# Editing a minibinder against a Sinobacterium CBS domain protein

The binder covers a surface of a CBS domain protein from Sinobacterium where two helices offer exposed leucines among polar and charged side chains, next to a patch of strands and loops. Nothing here was made or assayed, so every structure and binding effect is a prediction.

Target sequence: MDTLRVKEYMEYQPAAIRCDAMLTEVIDELLKHKSTGAPVVNEQNEVVGFVSEQDCLRSLLVSGYYCDKVDSVKDVMRREVLTIGPEDNVVELARRMTDQLPKIYPVVLDGKLIGLIDRRRILSALVASQVEHCKVW

Starting binder, 68 residues: QFMAELFRRFINGEELNQEELEQIEAFLEELLENLKEPDYYDDEEDAKEIAAILRRLLARVRERRRQQ

Predicted starting complex, target first:
């Protein structure tokens, strides 16, 4: 029943953005990790927000902050972040992702960021689960 | 690590060499590709507006590269 846990498929050592980072630093970090979004953490490694590449681009290109104005991640990040635990069930998470849920989830234990799981990793877990189901015969 | 600064220089109209223009072109192409798959937090209308801006910038970079 609980054969597919988030901790088995999550990325350890996730790319996380410091809450005092500037948008230029956020963009560089996202590119470095080939990610379109990342959690924002405080000095205690607690998740305080989430920022996407699109959030940064909107600030730089559309809202006019570009000219001589340097915004911090706090100015653009989402403060209501959907997180999951390392023991959460990947199948249940995948079922919810089709409707209302993020493509990237910070994995949190005791308030601290310990990993990231994304759509690709969830799909991999589902494929692995189906292979195990079919091996009985 | 310096892509955000290079991008800023490009947007401000600063002079870039061919290698830098190549980096900007690749960056713009990557950004456009990423916008095809907006995340839960992202607004689709903002994505359209951003994509339009990026396409204009990409055309400008490609033109500047051809003129050398």
């Amino acid at each position: 029943m609980d054969t597919l846990r988030v901790k088995e498929y999550m990325e350890y050592q996730p790319a996380a953005i410091r809450c005092d980072a500037m948008l230029t630093e956020v963009i560089d970090e996202l590119l470095k990790h080939k990610s379109t979004g990342a959690p924002v953490v405080n000095e205690q490694n607690e998740v305080v927000g989430f920022v996407s590449e699109q959030d940064c681009l909107r600030s730089l290109l559309v809202s006019g902050y570009y000219c001589d104005k340097v915004d911090s991640v706090k100015d653009v990040m989402r403060r209501e972040v959907l997180t999951i635990g390392p023991e959460d069930n990947v199948v249940e998470l995948a079922r919810r992702m089709t409707d209302q849920l993020p493509k990237i989830y910070p994995v949190v234990l005791d308030g601290k960021l310990i990993g990231l799981i994304d759509r690709r990793r969830i799909l991999s877990a589902l494929v692995a689960s189906q292979v195990e189901h079919c091996k009985v015969w | 690590q310096f892509m955000a600064e290079l991008f800023r220089r490009f947007i401000n109209g600063e002079e870039l060499n061919q290698e830098e223009l190549e980096q900007i072109e690749a960056f713009l192409e990557e950004l456009l590709e990423n916008l095809k798959e907006p995340d839960y937090y992202d607004d689709e209308e903002d994505a359209k507006e951003i994509a339009a801006i990026l396409r204009r910038l990409l055309a400008r970079v490609r033109e500047r590269r051809r003129q050398q």

Each candidate is built from and compared with the reference, the best design so far, which begins as the starting binder.

## Y41E and I50L

Q: What follows from Y41E and I50L, both in the binder's third helix?

A: The candidate is predicted to bind much more weakly and has no reliable placement. Binder Tyr41 lies against target Phe50, Arg78 and Pro102, while Ile50 meets target Gln54, Leu57 and Arg58. Glutamate gives up a broad aromatic surface, but this pair alone cannot show which edit is responsible.

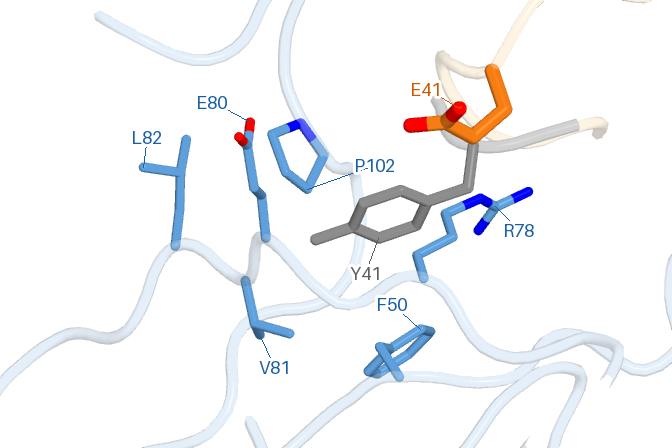
Y41E near target Phe50, Arg78 and Pro102, with the old side chain gray, the new one orange and target residues blue. Only one of the repeated predictions is pictured each time, with dashes for its possible hydrogen bonds; the description keeps to bonds found in a majority of the models.

## D46E

Q: How does lengthening a third-helix acid with D46E fare?

A: It is predicted to be damaging. Binder Asp46 rests against target Arg58 and forms a salt bridge with it. Glutamate keeps the charge, yet the complex becomes uncertain, suggesting that reach matters too.

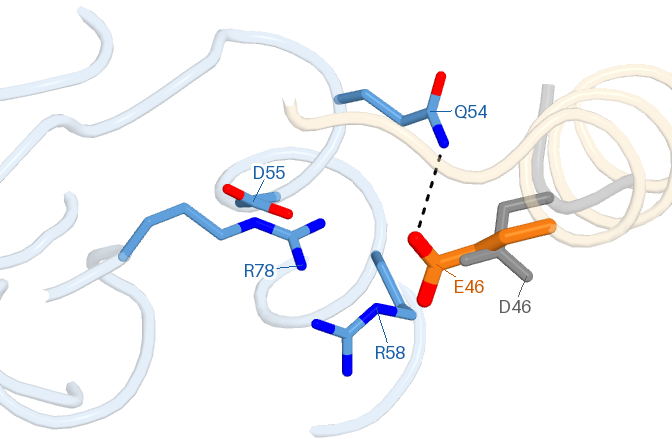
D46E beside target Gln54, Asp55 and Arg58.

## I50L

Q: What does I50L do by itself?

A: This candidate is predicted to bind more tightly and becomes the reference. Binder Leu50 keeps isoleucine's partners, target Gln54, Leu57 and Arg58, and binder Asp39 gains contact with target Pro102. Leucine branches farther from the backbone and may sit better in this helix. The result also implicates Y41E in the earlier pair's loss.

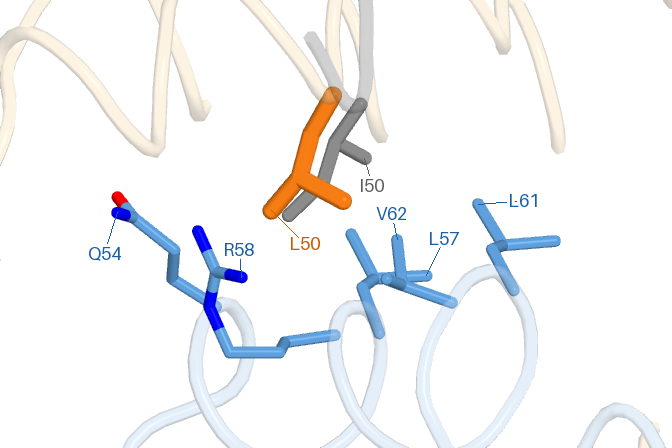
I50L among target Gln54, Leu57 and Arg58.

## D43N and L54R

Q: How do D43N and L54R affect the third helix?

A: The pair is predicted to be severely damaging, with no dependable binding arrangement. Binder Asp43 makes a backbone hydrogen bond to target Gln54, and Leu54 touches target Leu57 and Leu61. Arginine would put charge against those leucines, although the loss of the acid may also contribute.

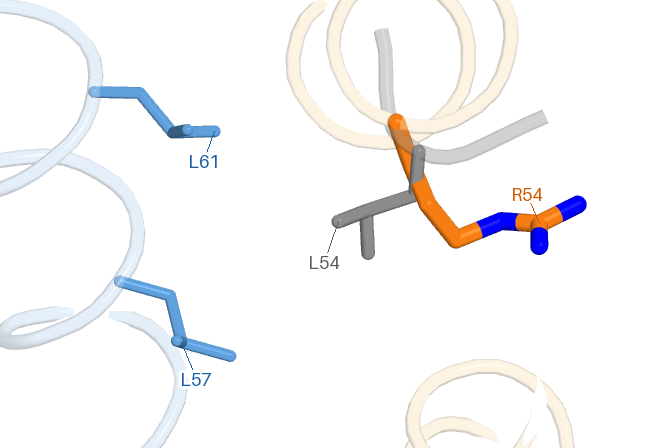
L54R near target Leu57 and Leu61.

## N34L and A47L

Q: What about leucines in the second and third helices, through N34L and A47L?

A: Much weaker binding is predicted, and the placement is unresolved. Binder Asn34 touches target Thr36 and hydrogen-bonds to Glu53, which a leucine side chain cannot do. Binder Ala47 only grazes target Gln54, but may leave little room for anything larger.

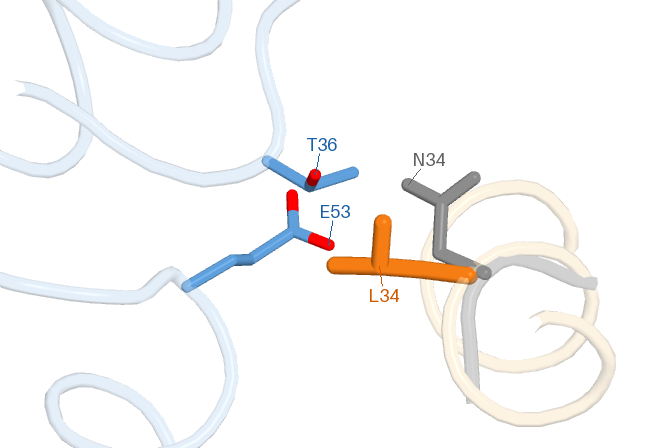
N34L near target Thr36 and Glu53, with the variant laid onto the earlier design's pose.

## L35M and Y41S

Q: What comes of L35M in the second helix with Y41S in the third?

A: This combination is predicted to bind far more weakly, without a convincing complex. Binder Leu35 leans on target Gln54, and methionine is a more flexible replacement. Serine is too small to span target Phe50, Arg78 and Pro102 as Tyr41 does. Either edit could matter.

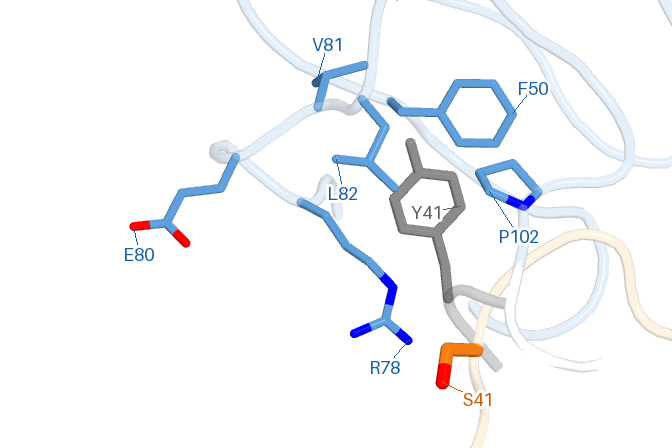
Y41S near target Phe50, Arg78 and Pro102, with the variant superimposed on the earlier design's pose.

## Y40H and E49G

Q: How does the binder respond to Y40H in a loop and E49G in the third helix?

A: The edits are predicted to be highly damaging, leaving its position in doubt. Binder Tyr40 contacts target Leu82, Gln100, Leu101 and Pro102, and histidine offers them a smaller, more polar ring. Glycine removes binder Glu49's salt bridge to target Arg58 and may loosen the helix.

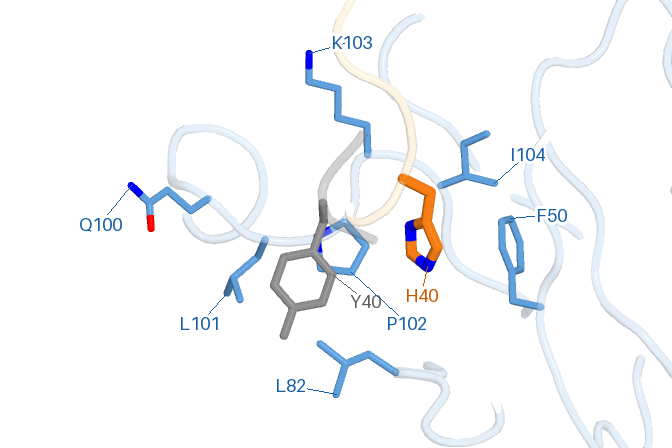
Y40H near target Leu82, Gln100, Leu101 and Pro102.

## D42R and D43S

Q: What happens with D42R and D43S, early in the third helix?

A: The binder is predicted to bind much more weakly, in no clear orientation. Its Asp42 hydrogen-bonds to target Ser52 and touches Gln54, while Asp43 bonds to Gln54 through its backbone. The edits could relieve Asp42's like-charge approach to target Asp55, but they replace acids with a base and a neutral residue near target Arg58 and Arg78.

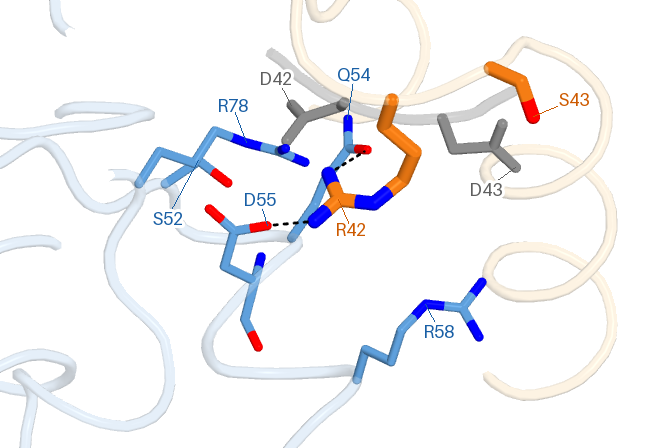
D42R and D43S near target Ser52, Gln54, Asp55, Arg58 and Arg78.

## D46N and E49V

Q: What is the effect of D46N and E49V along the third helix?

A: A large loss of binding is predicted, with no trustworthy placement. Binder Asp46 and Glu49 each form a salt bridge with target Arg58, and neither replacement is charged. Taken with D46E, this suggests that position 46 suits a short acid, though E49V is not tested separately.

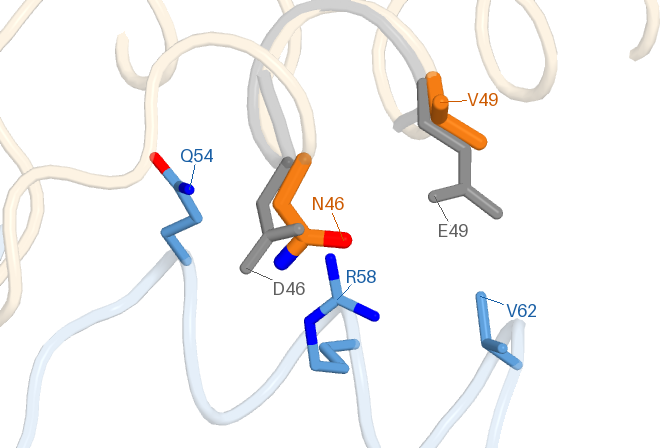
D46N and E49V near target Gln54, Arg58 and Val62, with the variant laid onto the earlier design's pose.

## E37W and D39I

Q: How do E37W and D39I fare in the loop after the second helix?

A: They are predicted to be damaging, and the complex is uncertain. Binder Glu37 forms a salt bridge with target Lys103, while Asp39 touches Pro102 and hydrogen-bonds to Lys103's backbone. Hydrophobic side chains probably suit this polar site less well.

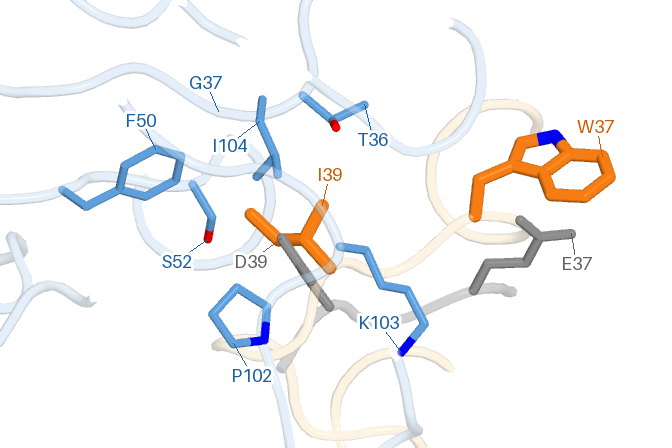
E37W and D39I near target Pro102, Lys103 and Ile104.

## Q1N and L54A

Q: What results from Q1N at the amino terminus and L54A in the third helix?

A: The candidate is predicted to bind far more weakly and lacks a credible placement. Binder Gln1 bonds to target Asp28 through its backbone, which asparagine could also do. Alanine shortens binder Leu54's reach toward target Leu57 and Leu61, making it the likelier, though unproven, cause.

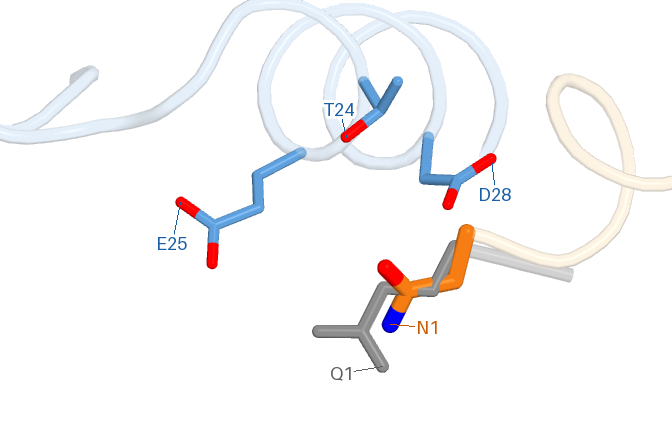
Q1N near target Thr24, Glu25 and Asp28, with the variant superimposed on the earlier design's pose.

## L31F and L50N

Q: How does L31F in the second helix combine with L50N in the third?

A: Together they are predicted to be very damaging, with no reliable arrangement. Binder Leu31 contacts target Glu53 and Leu57, and binder Leu50 also meets Leu57. Phenylalanine may crowd that shared partner, while asparagine replaces hydrocarbon with a polar amide.

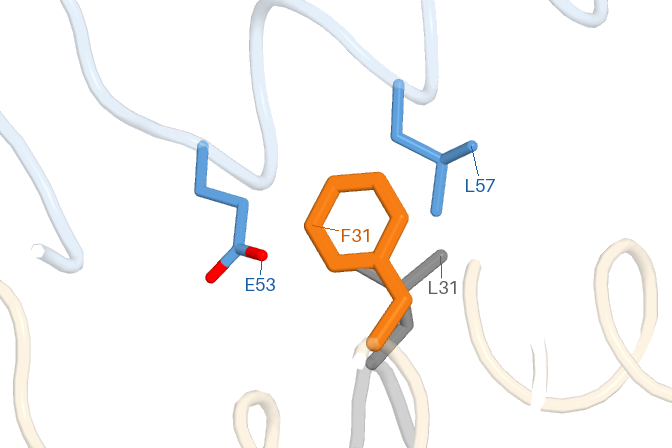
L31F beside target Glu53 and Leu57.

## N34L and D42N

Q: What if N34L is paired with D42N in the third helix?

A: Much weaker binding is predicted, and the binder's position is unclear. Leucine forfeits binder Asn34's hydrogen bond to target Glu53. Binder Asn42 could in principle still bond to target Ser52, but lacks aspartate's charge. Both losing pairs with N34L cast suspicion on that edit without isolating it.

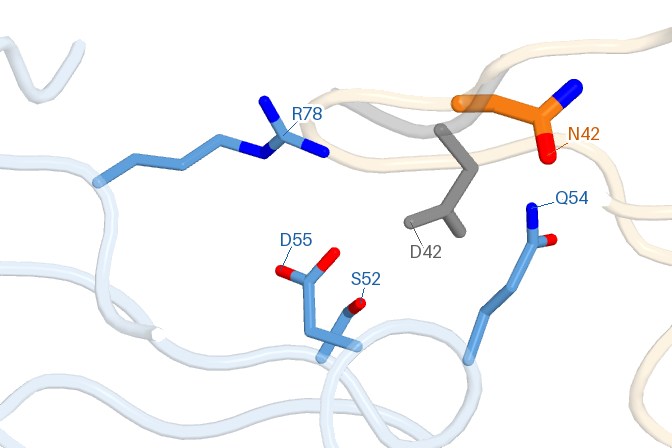
D42N near target Ser52, Gln54 and Asp55, with the variant laid onto the earlier design's pose.

## Y40W and D42P

Q: What do Y40W and D42P do where the loop enters the third helix?

A: The candidate is predicted to bind more weakly. Binder Trp40 meets target Phe50, Ser52 and Ile104, leaving tyrosine's site around Pro102. Binder Pro42 loses aspartate's bond to target Ser52 and merely brushes Asp99, Leu101 and Lys103. Hydrogen bonds from binder Glu37 and Asp39 to target Lys103 also vanish, suggesting a less favorable loop arrangement.

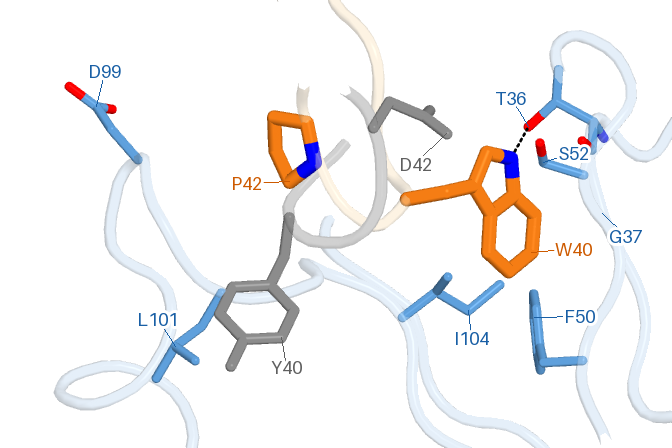
Y40W and D42P near target Phe50, Ser52, Leu101 and Ile104, with the old binder laid onto the new pose.

## A4G and Y41E

Q: How does A4G in the first helix fare with Y41E in the third?

A: The pair is predicted to be strongly advantageous, and this candidate becomes the reference. Binder Gly4 keeps the backbone bond to target Asp28 but loses alanine's contact with Thr24. Binder Glu41 trades tyrosine's contacts for a salt bridge with target Arg78. Binder Phe7, Arg8 and Ile11 gain contacts with target Leu57, Thr24 and Leu60, respectively, although Gln1, Glu37 and Asp39 lose some.

This sequence differs from the first candidate only by A4G, so glycine makes the difference when Glu41 and Leu50 are present. It may let the first helix settle closer to the target. Its effect without Glu41 is unknown.

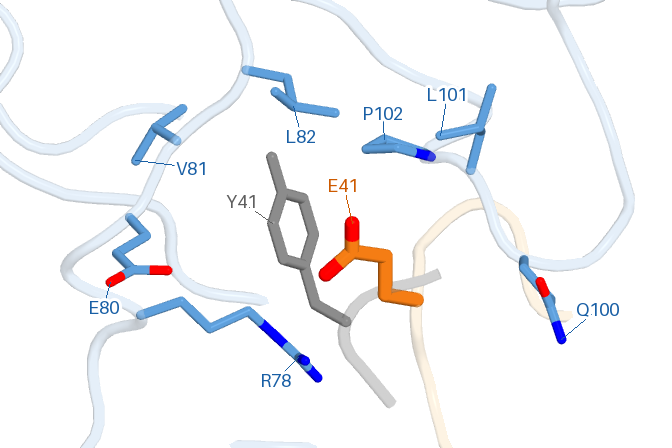
Y41E near target Arg78, Gln100 and Pro102.

## F2L and D39E

Q: What follows from F2L near the amino terminus and D39E in the loop?

A: Tighter binding is predicted, making this the reference. Binder Leu2 rests against target Asp28, which phenylalanine only skims. Binder Asp39, by now bonded to target Thr36 and touching Ile104, gives way to a glutamate that contacts Phe50, Lys103 and Ile104 and hydrogen-bonds to the backbone of the latter two. Binder Glu41 also reaches target Gln100. The longer acid may fit better, but the edits share the credit.

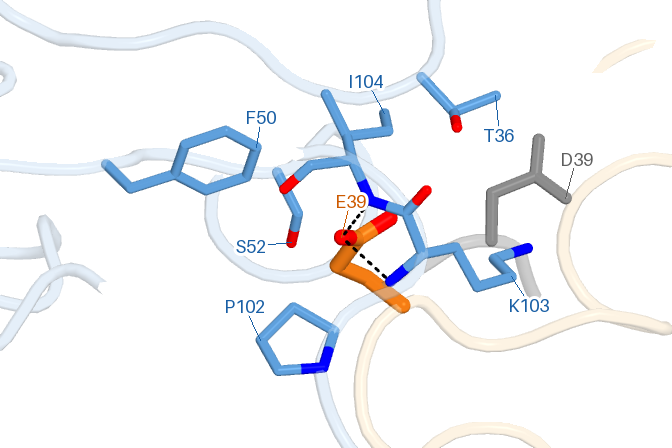
D39E near target Thr36, Phe50, Lys103 and Ile104.

## R8H and I11W

Q: How do R8H and I11W affect the first helix?

A: They are predicted to be severely damaging. Binder His8 keeps no stable contact, whereas arginine lies against target Thr24. Binder Trp11 meets target Leu61 instead of Leu60, and Phe7 loses target Leu57 and Leu60. The bulky ring may displace the helix, and new contacts with target Leu101 and Pro102 apparently do not compensate.

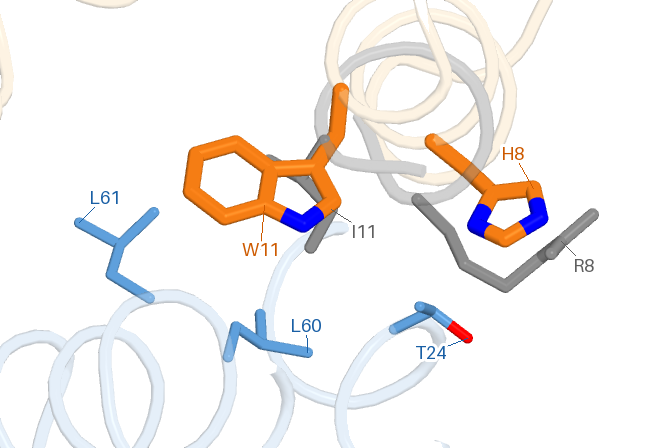
R8H and I11W near target Thr24, Leu60 and Leu61.

## L2S and L31F

Q: What comes of L2S near the amino terminus with L31F in the second helix?

A: This candidate is predicted to bind much more weakly. Binder Ser2 hydrogen-bonds to target Asp28 in place of leucine's packing, and Phe31 retains target Glu53 and Leu57. Farther away, binder Asp43 loses its packing with target Gln54 and its salt bridge to Arg58, and Glu41 loses target Gln100. The local contacts do not explain so large a drop.

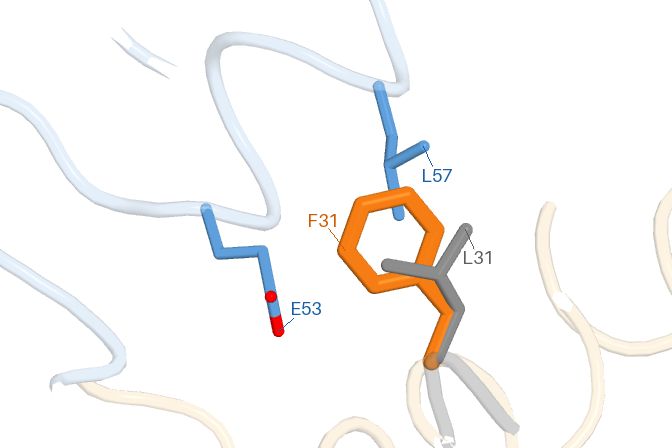
L31F next to target Glu53 and Leu57.

## What this target wants from a binder

The best design carries F2L, A4G, D39E, Y41E and I50L. It is predicted to bind much more tightly than the starting binder, with a confidently modelled interface.

Final sequence: QLMGELFRRFINGEELNQEELEQIEAFLEELLENLKEPEYEDDEEDAKELAAILRRLLARVRERRRQQ

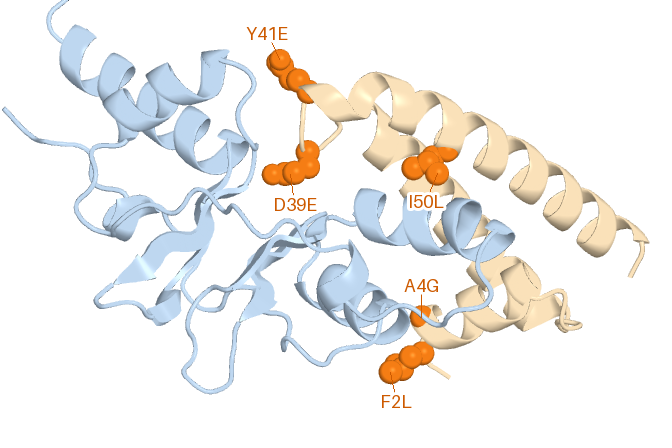
The final complex, with the target pale blue, the binder pale orange and side chains that differ from the start as orange spheres.

The predictions favor hydrophobic cover for target Leu57, Leu60 and Leu61, supplied by binder Phe7, Ile11, Leu31, Leu50 and Leu54. At target Asp28, they favor binder Leu2 and backbone hydrogen bonds from Met3 and Gly4, with Arg8 against nearby target Thr24.

Around the polar surface, they favor acids. In the final model, binder Asp43 and Asp46 pair with target Arg58, while Asp42 and Asp43 pair with Arg78. Binder Glu41 ends up against target Gln100 and is favored only in designs that also carry Gly4. Binder Glu39 reaches the backbone of target Lys103 and Ile104, Tyr40 lies against target Arg78 and Pro102, and Asn34 supplies a hydrogen bond to target Glu53.

The predictions disfavor lengthening binder Asp46. More tentatively, because these edits come in pairs, they disfavor removing the third helix's acids, putting polar or tiny residues at binder positions 50 and 54, adding bulky rings at 11 and 31, and placing hydrophobic side chains at 34, 37 and 39.